Interviewer: The target is phenylacetic acid degradation protein, with this sequence: MRTTDEGATVRLYYLSDGPDGGMAETLMYGSLADAMALAARQEPGVQDGLWIATSNDVIAWRDLVNE

The starting binder is a nanobody, numbered sequentially along its chain: QVQLQESGGGLVQPGGSLRLSCAASGFIEDNSVMNWVRQAPEKGLEWVSAIFLSDGVTYYKDSVKGRFTVSRDNAKNTLYLQMNSLKPEDAAQYYCAKAEHIGGEGFFYRGQGTQVTVSS

A model of the two together, with the target as the first chain:
């Protein structure tokens, strides 16, 4: 997906590293705007692992802000 | 170490259905995200769907939404991908996978994959 509905609920989560892949820690469910605001407040090391799952895509937060 | 083994691929006609399985040997953490990804010849890996094991919530690439359904059988430590209304563009090697990433680029820990071919 390249278009995210502003009214749709997204999932902001931190994806860790692991020997067999990482694990997810969900930070919030909310609007995209709220998720972006919360992500921007995290420490830079945490920000490197942040992802947003939308109704039709899974996107790294840094990719989303740097487009 | 968890080992993943995909199965259930095959040859089907357009409009047909297949059910893929992903058997995991070993423990999968309850906060894992399991994915289906696919790769067509001479193309990169394409993310297809995910399921968050902590709450069972599923996510799908737009092009497969409504046609594919991911599910889990906790008793058998098995993940499934039900694929309906298959199209030629769905033909690929399919993998179940866990993402590994920090810094925005995912790497997928995955099995050997299973081939799906769609032809008339």
């Amino acid at each position: 997906m390249r278009t995210t509905d502003e009214g749709a609920t997204v999932r902001l989560y931190y994806l860790s590293d692991g020997p067999d892949g990482g694990m997810a820690e969900t930070l919030m469910y909310g609007s995209l705007a709220d998720a972006m605001a919360l992500a921007a407040r995290q420490e830079p090391g945490v920000q490197d692992g942040l992802w947003i799952a939308t109704s039709n895509d899974v996107i790294a937060w840094r990719d989303l802000v740097n487009e | 170490q968890v080992q993943l083994q995909e199965s259930g691929g095959g040859l089907v006609q357009p409009g047909g259905s297949l059910r893929l399985s992903c058997a995991a040997s070993g423990f999968i953490e309850d906060n894992s995200v399991m994915n289906w990804v696919r790769q067509a010849p001479e193309k990169g890996l394409e993310w297809v769907s995910a399921i968050f094991l902590s709450d069972g919530v599923t996510y799908y690439k737009d092009s497969v939404k409504g046609r594919f359904t991911v599910s889990r059988d906790n008793a058998k430590n098995t993940l499934y991908l039900q694929m309906n209304s298959l199209k030629p563009e769905d033909a690929a090697q399919y993998y179940c996978a866990k993402a590994e990433h920090i810094g925005g680029e995912g790497f997928f820990y995955r099995g050997q994959g299973t081939q799906v071919t769609v032809s008339s």

Designer: All structures and shifts in binding here are computed predictions for each variant, not measurements.

Interviewer: What does I102->S, in the binder's CDR3, do?

Designer: It comes out behind in the prediction. Isoleucine only grazes the target's D48, yet with serine the binder has no reliable placement. So light a contact doesn't explain the loss. The starting design remains our template, the best so far, on which each round builds.

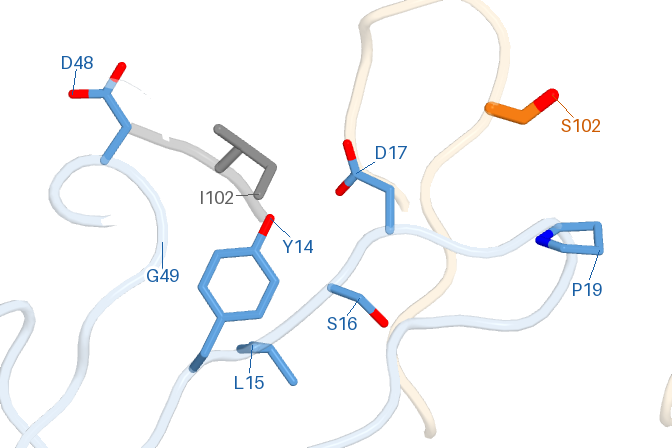
I102->S overlaid on the template's pose, with the old side chain gray, the new one orange, and target residues, including D17 and D48, blue. Only one of the repeated predictions is pictured each time, with dashes for its possible hydrogen bonds; some don't hold up in repeat predictions, and the text doesn't count them.

Interviewer: And E100->G + F108->A, in the same loop?

Designer: That pair is predicted to bind more tightly and becomes the template. Glutamate lay against target G21, whereas glycine just brushes target D17. Neither residue at 108 makes a lasting contact, and the binder's W47 gains one with target N56. Removing a negative charge near the target's acidic D17 and D20 may help, but neither change can be credited alone.

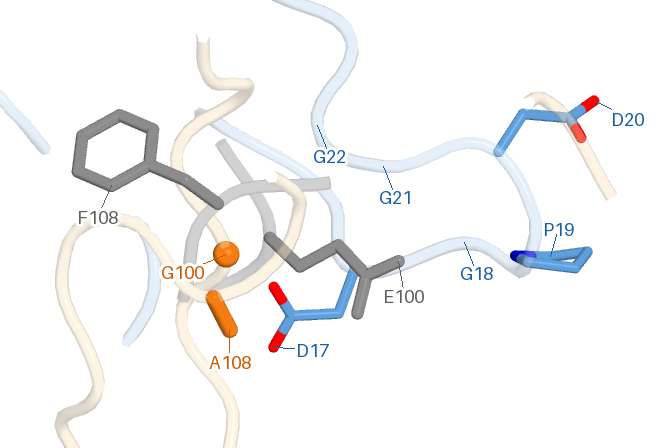
E100->G + F108->A beside the target loop from D17 to G22.

Interviewer: From there, how does G100->Q + H101->E fare?

Designer: It falls far behind in the prediction. The binder's H101 rested against target D17, D48 and G49, and the variant has no dependable pose. Glutamate could be repelled by those aspartates, or glutamine could crowd the space that glycine left. Both changes are dropped.

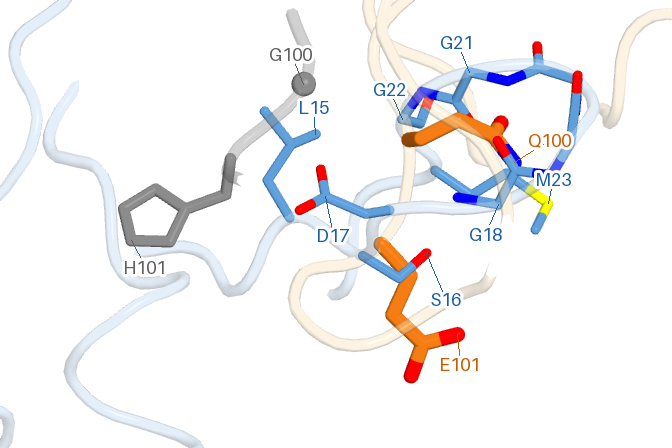
G100->Q + H101->E superimposed on the template's pose, along target residues L15 to M23.

Interviewer: What about V33->M + D55->N, in CDR1 and CDR2?

Designer: The variant is predicted to bind far more weakly, so the template stays. V33 lightly touched target Y13 and A24, while D55 formed a salt bridge with target R11 and a hydrogen bond with target Y29. No convincing arrangement replaces these contacts, and this round can't separate added bulk from lost charge.

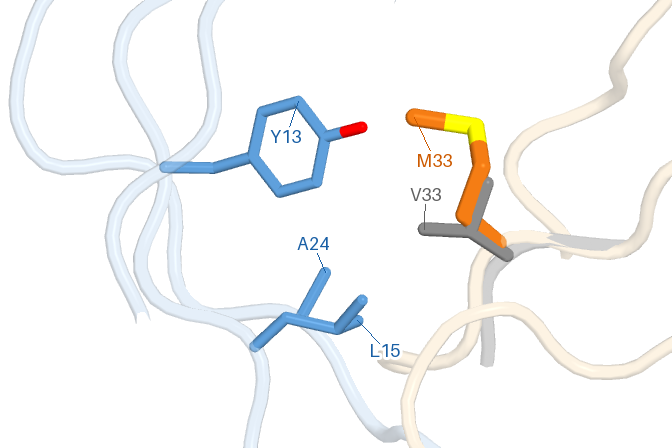
V33->M placed on the template's pose, near target Y13, L15 and A24.

Interviewer: Suppose the change is F52->Y + F107->V, in CDR2 and CDR3.

Designer: The prediction puts it far behind, and it is set aside. F52 nestles against target R11, Y13, A24 and A53, while F107 only skims target V58. Tyrosine's extra hydroxyl may fit poorly in those close quarters, though the variant's placement is uncertain and the valine could also matter.

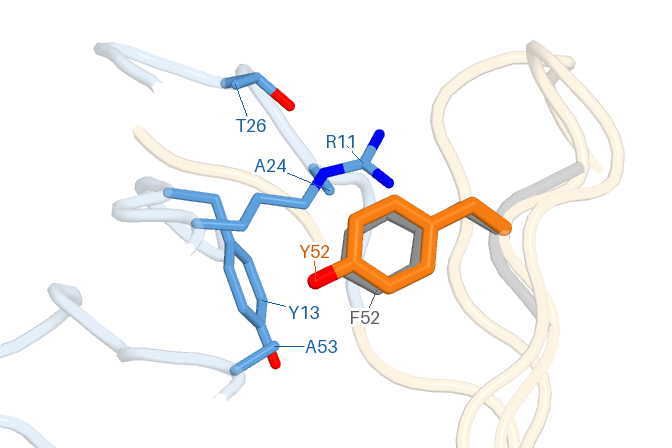
F52->Y overlaid on the template's pose, among target R11, Y13, A24 and A53.

Interviewer: What happens with D55->N by itself?

Designer: It is predicted to bind far more weakly and isn't kept. Asparagine has nearly the shape of aspartate but no charge, so it cannot form the salt bridge to target R11. No trustworthy pose emerges, suggesting that the charge helps anchor the binder. This change could account for the earlier pair's result, leaving methionine's effect at 33 unknown.

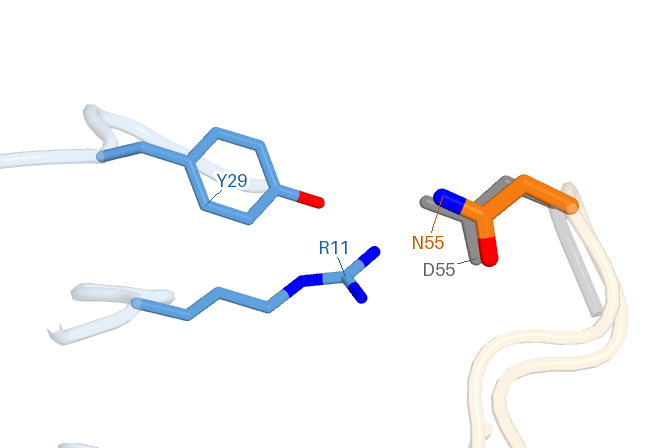
D55->N set onto the template's pose, with target R11 and Y29.

Interviewer: Back in CDR3, where does K98->N land?

Designer: Behind the template in the prediction, so lysine stays. It lay along target D20 and G21 and hydrogen-bonded to the D20 backbone. The shorter asparagine bonds to the backbone of target G22 instead. Although binder V33 settles against target Y13 and A24, the backbone bonds from binder V2 and A99 to target D20 and G22 disappear, as does binder H101's contact with target G49.

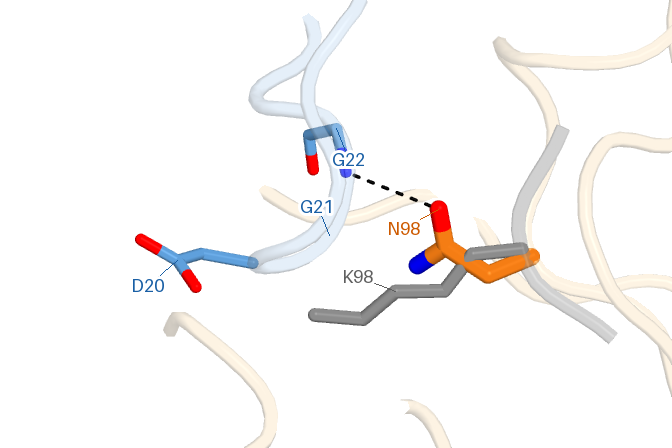
K98->N next to target D20, G21 and G22.

Interviewer: How about D55->T + Y59->F, both in CDR2?

Designer: Together they come out far behind in the prediction, and neither is carried forward. Threonine cannot supply the charge that paired with target R11. Phenylalanine keeps the ring that lay against target R11 and A53 but lacks the hydroxyl. With no clear pose to inspect, I suspect the missing charge, without ruling out the hydroxyl.

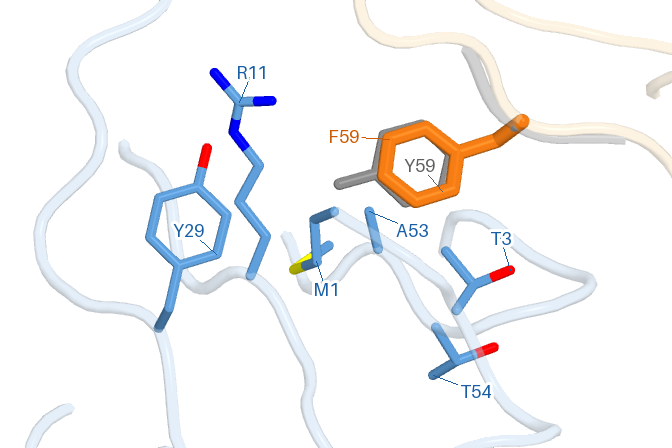
Y59->F superimposed on the template's pose, near target R11, A53 and T54.

Interviewer: And K98->T?

Designer: It is predicted to bind more weakly, leaving the template as it is. Lysine's contacts with target D20 and G21 give way to an uncertain placement. Threonine and asparagine are both shorter and neutral, so this acidic loop may prefer lysine's reach, its positive charge, or both.

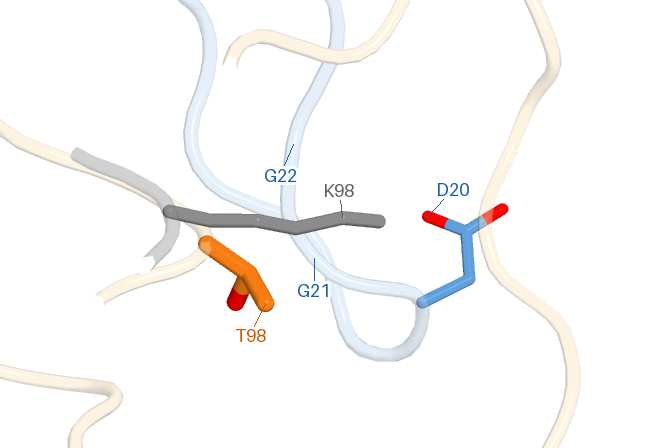
K98->T beside target residues D20 to G22.

Interviewer: What comes of E29->S, in CDR1?

Designer: It comes out ahead in the prediction and is the new template. Both side chains lie against target M23. Elsewhere, binder H101 picks up target Y14, while binder A99 loses its backbone bond to target G22 and binder I102 loses contact with target D17. Shedding negative charge may suit this acidic target, but the contacts give no clear explanation.

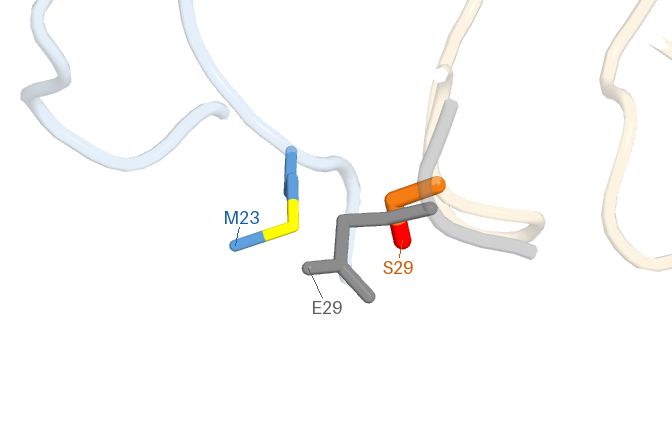
E29->S with target M23.

Interviewer: Staying in CDR1, what does V33->L do?

Designer: Leucine is predicted to make the nanobody bind more weakly, so valine remains. Valine brushed target Y13, L15 and A24, whereas leucine presses on Y13. Binder A99 gains contact with target L15, and backbone bonds form to target G22 and D17. However, binder F52, A99 and H101 lose their contacts with target A53, W51 and Y14, respectively. The extra bulk may shift how neighboring loops sit.

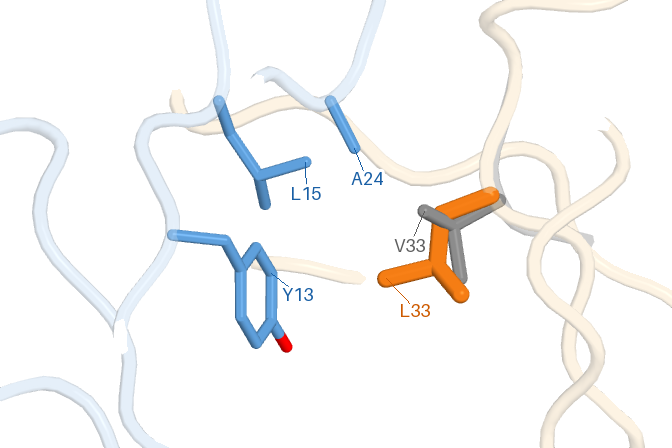
V33->L near target Y13, L15 and A24.

Interviewer: How does F52->I compare?

Designer: It trails far behind in the prediction and is discarded. Phenylalanine lay against target R11, Y13 and A53, and with isoleucine the binder can't be placed reliably. Hydrophobicity alone seems insufficient. A flat ring can lie against arginine and tyrosine in a way that a branched side chain cannot.

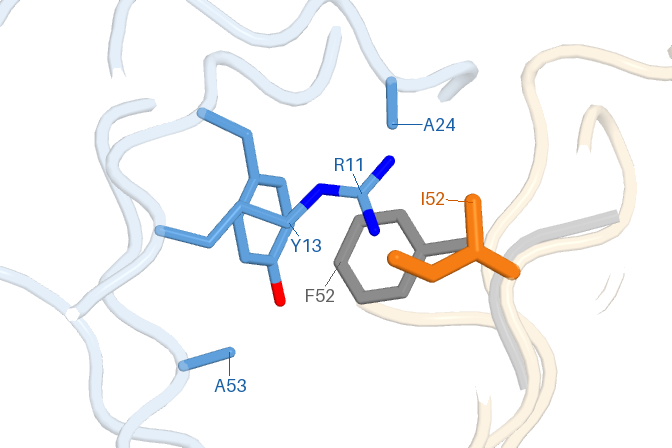
F52->I overlaid on the template's pose, with target R11, Y13, A24 and A53.

Interviewer: What does I102->S give on the current template?

Designer: Here it is predicted to bind more tightly, and it joins the template. Isoleucine grazed target D48, while serine lightly touches both D48 and W51. Binder A99 regains its backbone bond to target G22, and binder H101 gains contact with D48, although binder E105 now sits near the like-charged target D17. A smaller residue may let CDR3 settle better. The same change fell behind on the starting design, so its effect appears to depend on the changes kept since.

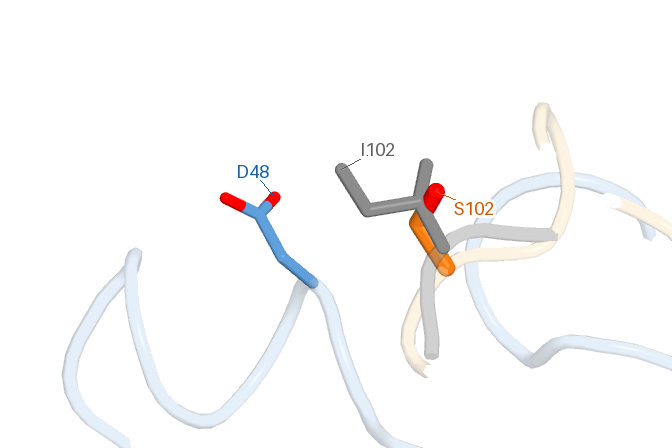
I102->S beside target D48.

Interviewer: And at its neighbor, H101->S?

Designer: That comes out far behind in the prediction, so histidine stays. It contacted target Y14, S16, D17, D48 and G49, hydrogen-bonded to the backbone of target L15, and used its own backbone to bond to target W51. Serine keeps only the D17 contact, and binder V2 loses its bond to target D20. Serine is probably too small to span this polar site.

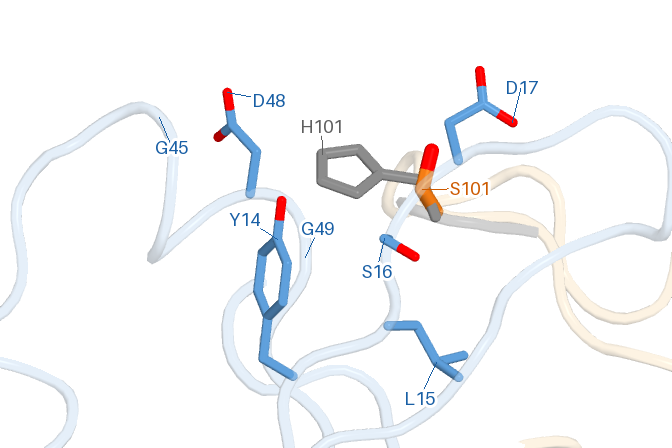
H101->S among target Y14, L15, S16, D17, D48 and G49.

Interviewer: What about N31->L + S102->M, in CDR1 and CDR3?

Designer: The pair comes out about level in the prediction, and the template is unchanged. Like asparagine, leucine rests on target M23 and bonds backbone to backbone with target A24, an interaction that needs no particular side chain. Methionine lies against target D48, and binder E105 is no longer close to target D17. Both changes seem tolerated, though opposing effects could cancel.

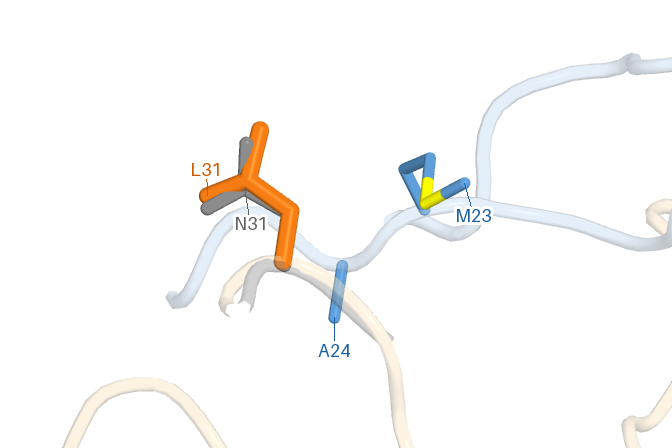
N31->L alongside target M23 and A24.

Interviewer: How does D55->L turn out?

Designer: It is predicted to bind far more weakly and is dropped. Leucine's side chain can offer neither the salt bridge to target R11 nor the hydrogen bond to target Y29, and no credible pose results. Every replacement tried here removes the negative charge, which points to that as the shared problem.

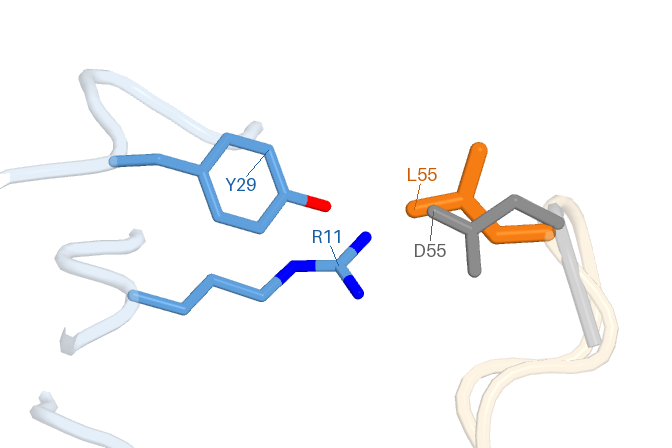
D55->L placed on the template's pose, near target R11 and Y29.

Interviewer: Which design is best overall?

Designer: The one carrying E29->S + E100->G + I102->S + F108->A. It comes out far ahead of the start in the prediction, with moderate confidence in its modelled interface. Its sequence is: QVQLQESGGGLVQPGGSLRLSCAASGFISDNSVMNWVRQAPEKGLEWVSAIFLSDGVTYYKDSVKGRFTVSRDNAKNTLYLQMNSLKPEDAAQYYCAKAGHSGGEGFAYRGQGTQVTVSS

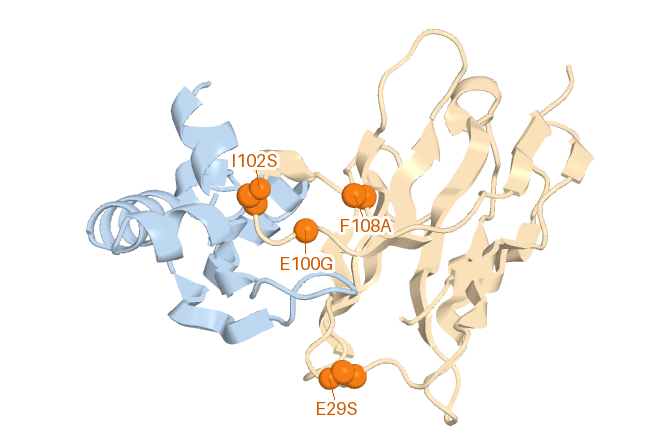
The whole final complex, with the target pale blue, the binder pale orange, and side chains that differ from the start as orange spheres.

Interviewer: So what does this target want from a binder?

Designer: The predictions favor a negative charge at binder position 55, facing target R11 and Y29, and phenylalanine at 52, against target R11, Y13 and A53. In CDR3, they favor histidine at 101, spanning target Y14 to D17 and D48, and lysine at 98, reaching target D20.

They also lean toward small, neutral residues in place of the binder's glutamates at 29 and 100, though glycine at 100 was introduced only together with alanine at 108. Serine at 102 is favored once those changes are present. The predictions argue against neutralizing D55, losing the ring at 52, shortening K98 or H101, and enlarging V33.